How does a binder grip a surface that mixes greasy side chains with charges and exposed backbone? This site on adenosylcobinamide kinase from Alicyclobacillus offers hydrophobic residues where a helix meets a sheet, alongside polar groups that need new partners if a binder displaces their water.

The target sequence is: MSLILITGGARSGKSRFAEMLAAQYADAGAVVCFVATAQALDDEMKERIHRHRLSRDAQWQTVEEPFDPAAVVRAEQADVYLIDCLSLLLANWVFASRVDESGFWDKLKTLVDALASSRATCIVVTNEIGLGIVPADPETRLYRDWLGWMNQTFARSADQVFLVTSGIAVNLKALPGAIMVH

The starting binder, a nanobody (VHH), is: QVQLVETGGGLVQPGGSLRLSCTASGFTISDNTMRWVRQAPGKGLEWLSGIVVIVGEATYADSVKGRFTISRDNAKNTLYLQMNSLQPDDTAVYFCAAFVDPDGNYFFFGNPKIYWGQGTQVTVSS

Modelled complex:
């Protein structure tokens, strides 16, 4: 199957695009599992998931897994996993689990390997946050840098990478002349 | 108006092959998710295959993986189902279906409705 990365800034439309893609898989007959990495789902997210189940004849599951989405994917109980999102997952690793840099790389490798080798399709949502002003706080700078590295690592393994900006999605790896930067 | 017309059904011997066609009008298949479904005599509807248009990926039911192939020709606005290694239990009426927003929105969060063709009979017998 495939690994699909969806990235963009805040309010870019990336979550909506990811939901559109997952809904197409469900409409095409796939069993879809939504994997929430927030430590608690908010009412907006619960309503979005509920609306999808009511408006479609799709197979749709929800799992809250703030720390180890690889374990959910390894259980192989769905055809497609929508993992929303890496930025919250990284926040959980850094601020709740207090993972150091060595542990970050180990967790990231384990996660990417599990998702890339899965028989299921994995749709992974992340953020681009490095384009703004560099934060003064050292811990915030660390998070910003690590998310950037996480995004690049996922993009290297992903079959497709979508950038969503201003409500427009572009498949970066399908562009003529796209170059992977090492 | 949305219309779907299936063709290519018929009588075939066990182990044989058929290619079904589903020609669409009133919408563009390149923009809309589509499925193949069948109904065997006395049975309910069984989903077989679909195409995810954003990424161009096909999905298959386990019962047909490796034997059936979904494809499309966007220029002819036609969806295909290539069926190989047919067995008597593949005997059914085969339908194509499309998920189309009647207001013409491209975004899949709209209010899509399912549209069905009339179906084409496939009979596998010696």
């Amino acid at each position: 199957m495939s690994l699909i990365l969806i990235t963009g800034g805040a309010r870019s439309g990336k979550s909506r695009f990811a939901e559109m893609l997952a809904a197409q898989y469900a409409d095409a007959g796939a069993v879809v599992c939504f994997v929430a990495t927030a430590q608690a789902l908010d009412d907006e997210m619960k309503e979005r998931i509920h609306r999808h189940r009511l408006s479609r004849d799709a197979q749709w599951q929800t799992v809250e897994e703030p720390f180890d989405p690889a374990a959910v994917v390894r259980a192989e109980q769905a055809d497609v996993y929508l993992i929303d999102c890496l930025s919250l997952l990284l926040a959980n690793w850094v601020f709740a689990s207090r993972v150091d840099e060595s542990g970050f790389w180990d967790k990231l490798k384990t996660l990417v390997d599990a998702l890339a080798s899965s028989r299921a399709t994995c749709i992974v949502v992340t953020n681009e946050i490095g384009l703004g002003i560099v934060p003064a706080d050292p811990e915030t700078r660390l998070y910003r840098d690590w998310l950037g590295w996480m995004n690049q690592t996922f993009a290297r393994s992903a079959d497709q990478v979508f950038l969503v900006t201003s409500g427009i999605a572009v498949n970066l790896k399908a562009l003529p002349g796209a170059i992977m930067v090492h | 108006q949305v219309q779907l017309v299936e063709t290519g059904g018929g009588l075939v011997q066990p182990g044989g092959s058929l290619r079904l066609s589903c020609t669409a009008s009133g919408f563009t298949i390149s923009d809309n998710t589509m499925r193949w479904v069948r109904q065997a005599p006395g049975k309910g509807l069984e989903w077989l295959s679909g195409i995810v248009v954003i990424v161009g990926e096909a999905t298959y039911a386990d019962s047909v993986k490796g034997r059936f192939t979904i494809s499309r020709d966007n220029a002819k606005n036609t969806l295909y189902l290539q069926m190989n290694s047919l067995q008597p239990d593949d005997t059914a009426v085969y339908f194509c279906a499309a998920f189309v927003d009647p207001d013409g929105n491209y975004f899949f969060f709209g209010n899509p409705k399912i549209y069905w063709g009339q179906g084409t009979q496939v009979t596998v017998s010696s």

Every structure and outcome here is computed, and nothing has been measured. Residues are numbered sequentially along each chain, without an antibody numbering scheme.

At the start, the nanobody's second binding loop, CDR2, lays Ile54 and Val55 against target Leu21 and Phe162, while CDR1 and framework Trp47 meet the helix end around target Asp27 and Ala28. Each step modifies the incumbent, the best design so far.

## Step 1: Positions 55 and 107

Problem: What happens on changing valine 55 to threonine and phenylalanine 107 to glycine?

Solution: The variant scores above the starting design and becomes the incumbent. In CDR2, Thr55 keeps valine's contact with target Leu21, trades Phe162 for Ile4, and adds hydrogen bonds to Tyr25 and, through backbone, Gln160. In CDR3, Phe107 only grazed target Met20, whereas Gly107 makes a backbone hydrogen bond to Arg56. Binder Phe108 also gains target Glu19 and His52. The new polar pairings plausibly help, but neither substitution can claim the credit alone.

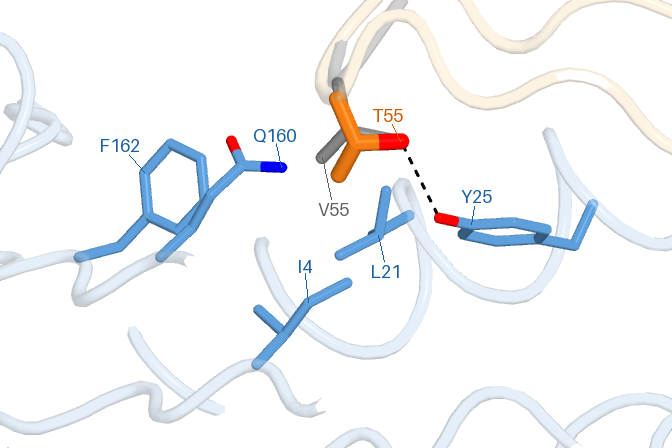
Valine 55 to threonine near target Ile4, Leu21, Tyr25 and Gln160, with the old side chain gray, the new one orange and the target blue. The close-ups each come from a single predicted structure, whose polar contacts are dashed; the text follows the consensus of the predictions, so the two can differ.

## Step 2: Positions 54 and 58

Problem: How does CDR2 take isoleucine 54 to phenylalanine and alanine 58 to glycine?

Solution: This pair scores below the incumbent. Phe54 keeps target Phe17, Leu21 and Gln24 but exchanges Phe162 for Met20, so the flat ring may fit less well than branched isoleucine. Position 58 has no lasting contact either way, though glycine could loosen the loop.

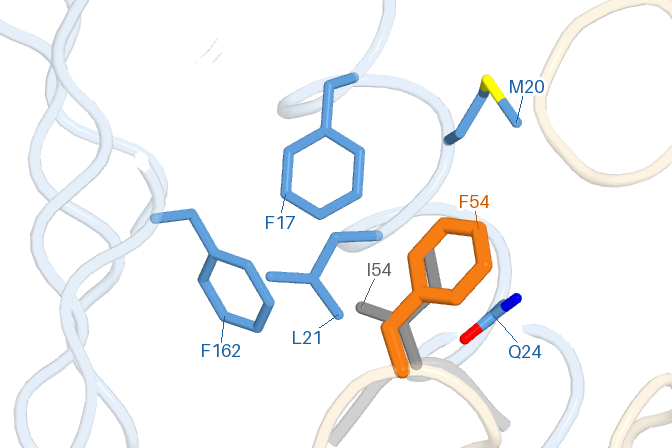
Isoleucine 54 to phenylalanine among target Phe17, Met20, Leu21, Gln24 and Phe162.

## Step 3: Positions 33 and 106

Problem: What follows from threonine 33 to alanine and tyrosine 106 to phenylalanine?

Solution: The design scores far below the incumbent, with no reliably predicted complex. Thr33 in CDR1 had rested on target Asp27 and Ala28, and Tyr106 in CDR3 on Met20. Trimming either may remove support, but there are no trustworthy new contacts to check.

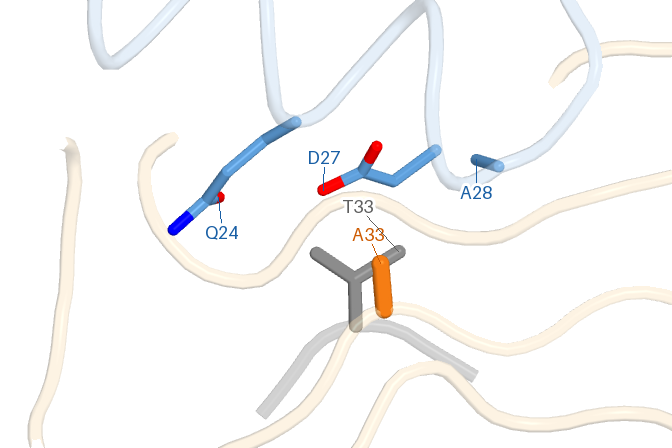
Threonine 33 to alanine beside target Gln24, Asp27 and Ala28.

## Step 4: Positions 50 and 107

Problem: What about two positive charges, glycine 50 to arginine and glycine 107 to lysine?

Solution: Together they score far below the incumbent, and the binder's placement becomes uncertain. Gly50 in CDR2 had just brushed target Ala28, where arginine probably lacks room. Lysine might also disturb the backbone bond from binder Gly107 to target Arg56.

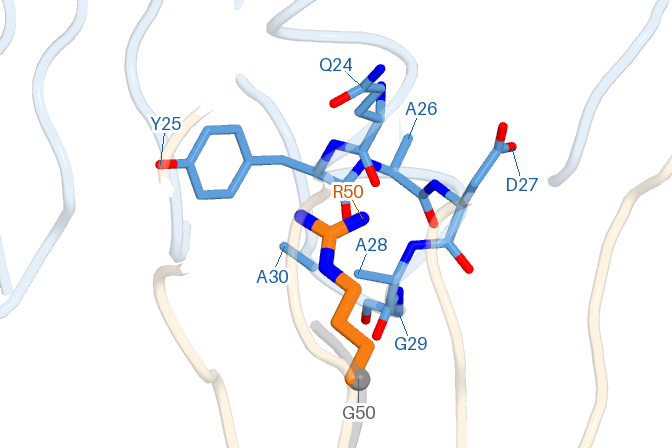
Glycine 50 to arginine, overlaid on the earlier pose, beside target Gln24 through Ala30.

## Step 5: Positions 55 and 108

Problem: Where do threonine 55 to leucine and phenylalanine 108 to lysine leave the design?

Solution: It scores below the incumbent. Leu55 reaches target Phe162 but gives up the hydrogen bonds to Tyr25 and Gln160. In CDR3, Phe108 had lain against target Glu19, Arg48, His52 and Trp60, while lysine merely skims Met20. Binder Thr59 also loses its bond to target Ala28. Any of these losses could matter.

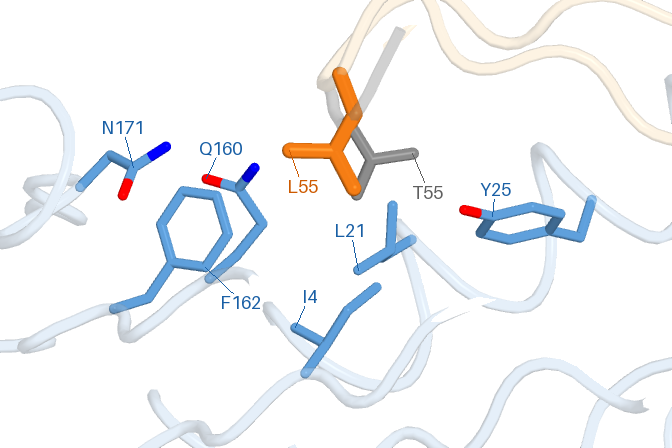
Threonine 55 to leucine near target Ile4, Leu21, Tyr25, Gln160 and Phe162.

## Step 6: Positions 35 and 110

Problem: How do arginine 35 to phenylalanine and glycine 110 to asparagine fare?

Solution: They score below the incumbent. Arg35 in CDR1 had hydrogen-bonded to the backbone of target Asp27 and leaned on Ala28. Phenylalanine has no side-chain donor and hardly reaches Asp27, which may explain the drop. In CDR3, Asn110 loses glycine's faint contact with target Arg56.

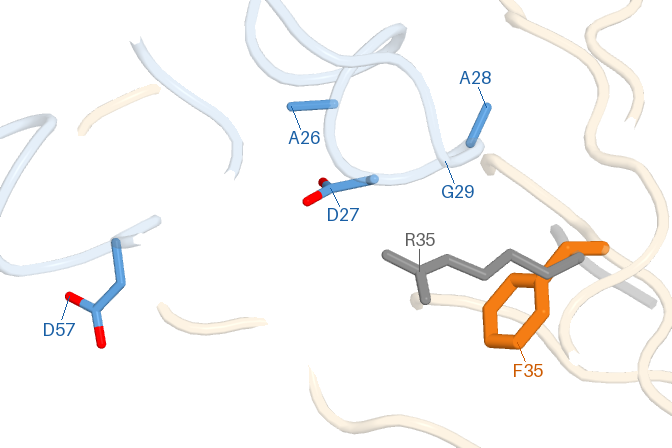
Arginine 35 to phenylalanine near target Asp27, Ala28 and Asp57.

## Step 7: Positions 53 and 109

Problem: What comes of valine 53 to alanine and phenylalanine 109 to tyrosine?

Solution: The result scores above the incumbent, and both substitutions carry forward. Ala53 in CDR2 retains the backbone hydrogen bond to target Gln24, while Tyr109 in CDR3 gives up phenylalanine's contact with Arg48. Binder Thr55 loses its bond to target Gln160, and binder Phe108 leaves target Glu19 and His52. These contacts do not explain the gain.

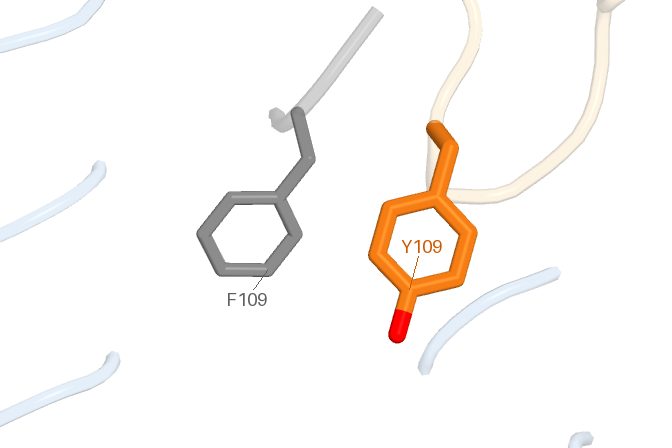
Phenylalanine 109 to tyrosine, with the old binder overlaid on the new pose and no target residue close enough to draw.

## Step 8: Positions 50 and 59

Problem: What is the effect of glycine 50 to serine and threonine 59 to asparagine, both in CDR2?

Solution: The variant scores below the incumbent. Ser50 gains a hydrogen bond to the backbone of target Ala28, but binder residues 59 and 47 lose theirs, and Trp47 stops packing against target Ala28 and Gly29. New bonds from CDR1 to target Gln24 apparently fail to compensate.

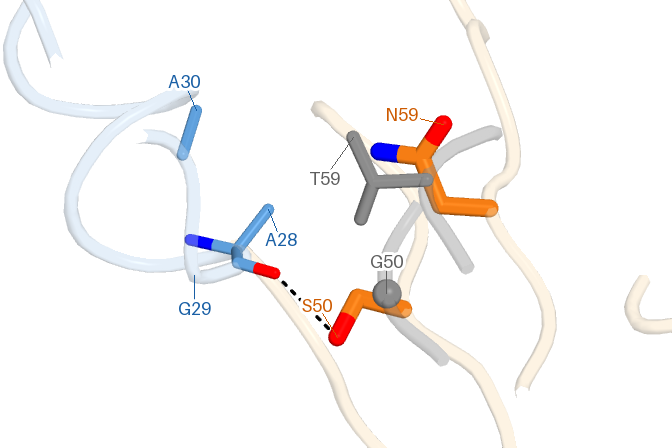
Threonine 59 to asparagine and glycine 50 to serine beside target Ala28, Gly29 and Ala30.

## Step 9: Positions 35 and 107

Problem: How does the design respond to arginine 35 to isoleucine and glycine 107 to glutamate?

Solution: It scores about level with the incumbent, which stays. Ile35 replaces the hydrogen bond to target Asp27 with packing against Ala28, and Glu107 loses a slight touch on Met20. Binder Phe108 gains target Phe17 and Met20, so added packing may offset the missing bond.

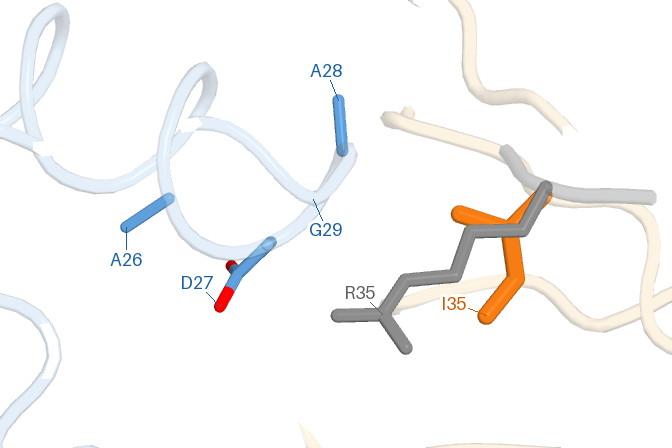
Arginine 35 to isoleucine beside target Ala26 through Gly29.

## Step 10: Positions 33 and 50

Problem: What do threonine 33 to leucine and glycine 50 to arginine do together?

Solution: This combination scores far below the incumbent and yields no dependable binding geometry. Both original residues sit by target Ala28, with Thr33 also touching Asp27, so crowding at the helix end is a reasonable guess.

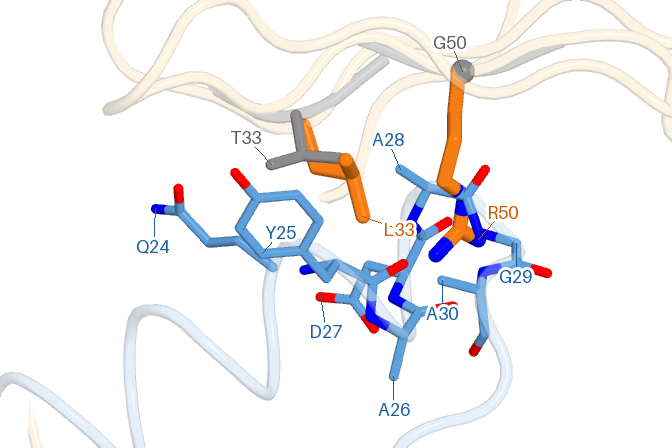
Threonine 33 to leucine and glycine 50 to arginine, overlaid on the earlier pose, near target Gln24 through Ala30.

## Step 11: Positions 50 and 52

Problem: What if CDR2 changes glycine 50 to isoleucine and valine 52 to leucine?

Solution: The design scores far below the incumbent, and its docking is unreliable. Val52 had nestled against target Gln24 and Tyr25, with Gly50 next to Ala28. Neither replacement is charged, which points toward bulk as the difficulty.

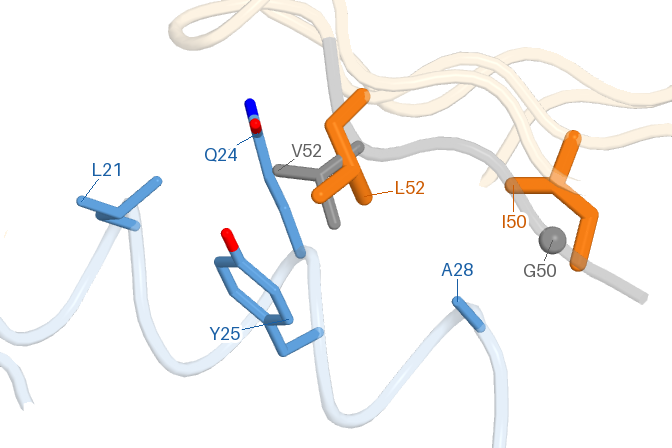
Valine 52 to leucine and glycine 50 to isoleucine near target Leu21, Gln24, Tyr25 and Ala28.

## Step 12: Positions 52 and 59

Problem: How do two aromatics compare, valine 52 to tyrosine and threonine 59 to tryptophan?

Solution: They score far below the incumbent, and no convincing complex emerges. Large rings in CDR2 may disrupt both valine's fit against target Gln24 and Tyr25 and threonine's hydrogen bond to the Ala28 backbone.

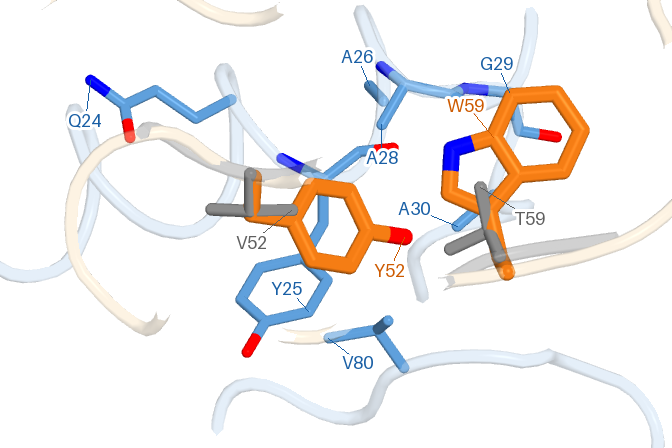
Valine 52 to tyrosine and threonine 59 to tryptophan, overlaid on the earlier pose, near target Gln24, Tyr25, Ala28 and Val80.

## Step 13: Positions 35 and 99

Problem: What results from arginine 35 to glycine and phenylalanine 99 to tyrosine?

Solution: The pair scores below the incumbent. Tyr99 in CDR3 rests on target Asp27 as phenylalanine did, and binder Ile54 gains target Met20. Gly35, however, loses the bond to the Asp27 backbone and, unlike isoleucine, offers no packing in exchange, making it the likelier cause.

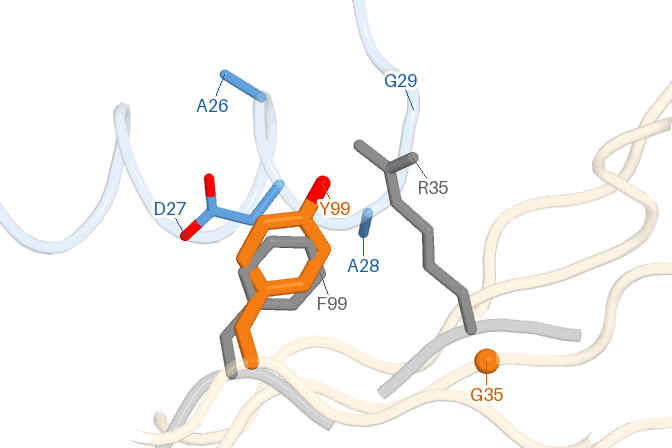
Arginine 35 to glycine and phenylalanine 99 to tyrosine beside target Ala26 through Gly29.

## Step 14: Positions 51 and 102

Problem: Where do isoleucine 51 to leucine and proline 102 to leucine lead?

Solution: The variant scores above the incumbent and replaces it. Position 51 in CDR2 only grazes target Ala28 before and after, and position 102 in CDR3 has no stable contact in either design. Binder Ile54 gains target Met20. An indirect effect on loop shape is possible, but the substituted residues' contacts give no explanation.

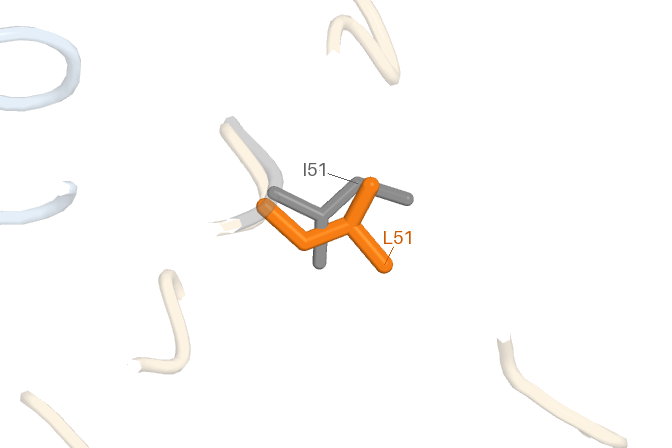
Isoleucine 51 to leucine, with no target residue near enough to draw.

## Step 15: Positions 106 and 112

Problem: How does CDR3 handle tyrosine 106 to glycine and proline 112 to isoleucine?

Solution: The design scores roughly even with the incumbent, so neither substitution is kept. Tyr106 has no persistent contact by now, and glycine only brushes target Met20 and Gln24. Ile112 settles against target Arg56, which proline had skimmed, without evident net benefit.

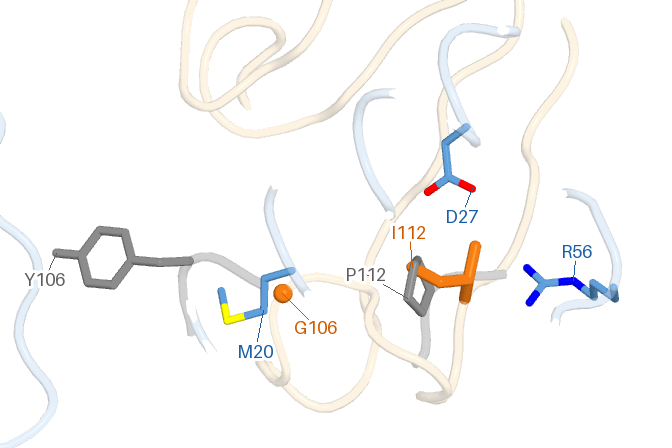
Proline 112 to isoleucine and tyrosine 106 to glycine near target Met20, Asp27 and Arg56.

## Step 16: Positions 31 and 108

Problem: What happens with aspartate 31 to tyrosine and phenylalanine 108 to leucine?

Solution: This variant scores below the incumbent. Tyr31 in CDR1 adds only a glancing contact with target Gln24, while Leu108 loses phenylalanine's packing against Met20. As with lysine earlier, removing the ring may be the cost, although neither step isolates it.

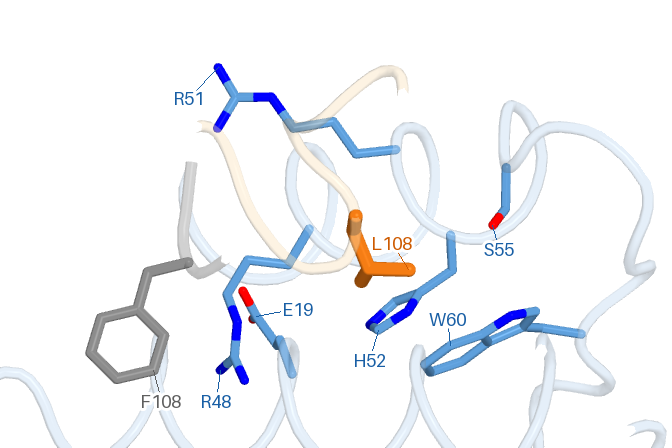
Phenylalanine 108 to leucine, with the old binder overlaid on the new pose, near target Glu19, Arg48, His52 and Trp60.

## What this target wants

The best design comes from step 14 and scores far above the start, with a confidently predicted interface. It carries Thr55 and Gly107, Ala53 and Tyr109, and Leu51 and Leu102.

Its sequence is: QVQLVETGGGLVQPGGSLRLSCTASGFTISDNTMRWVRQAPGKGLEWLSGLVAITGEATYADSVKGRFTISRDNAKNTLYLQMNSLQPDDTAVYFCAAFVDLDGNYGFYGNPKIYWGQGTQVTVSS

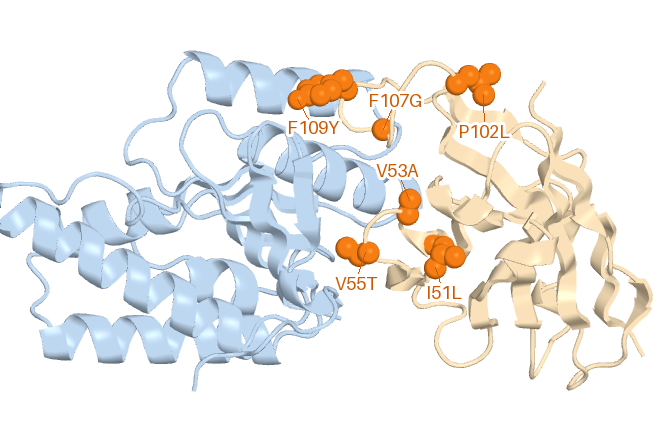
The final complex, with the target pale blue, the binder pale orange and side chains that differ from the start as orange spheres.

The predictions favor a compact CDR2 that combines packing with hydrogen bonds. Binder Ile54 covers target Phe17, Met20, Leu21 and Phe162, and binder Val52 fits against target Gln24 and Tyr25. The binder's Thr55 and Glu57 supply polar partners for target Tyr25, with the glutamate also bonding to Ser2 and Thr121. Binder position 53 works through backbone, so alanine suffices.

At the helix end, the predictions favor keeping binder Trp47 and Thr59 bonded to the backbone of target Ala28, and binder Thr33 and Phe99 against target Asp27. Binder position 35 appears to need a side chain that engages, whether by arginine's hydrogen bond or isoleucine's packing. In CDR3, aromatic Phe108 and Tyr109 end up on target Met20 and Arg16, though their partners shift between designs.

The changes to avoid are added bulk at binder positions 50, 52 and 59, and replacement of Thr33 or Phe108. Because every substitution comes paired with another, these remain inferences about predicted binding.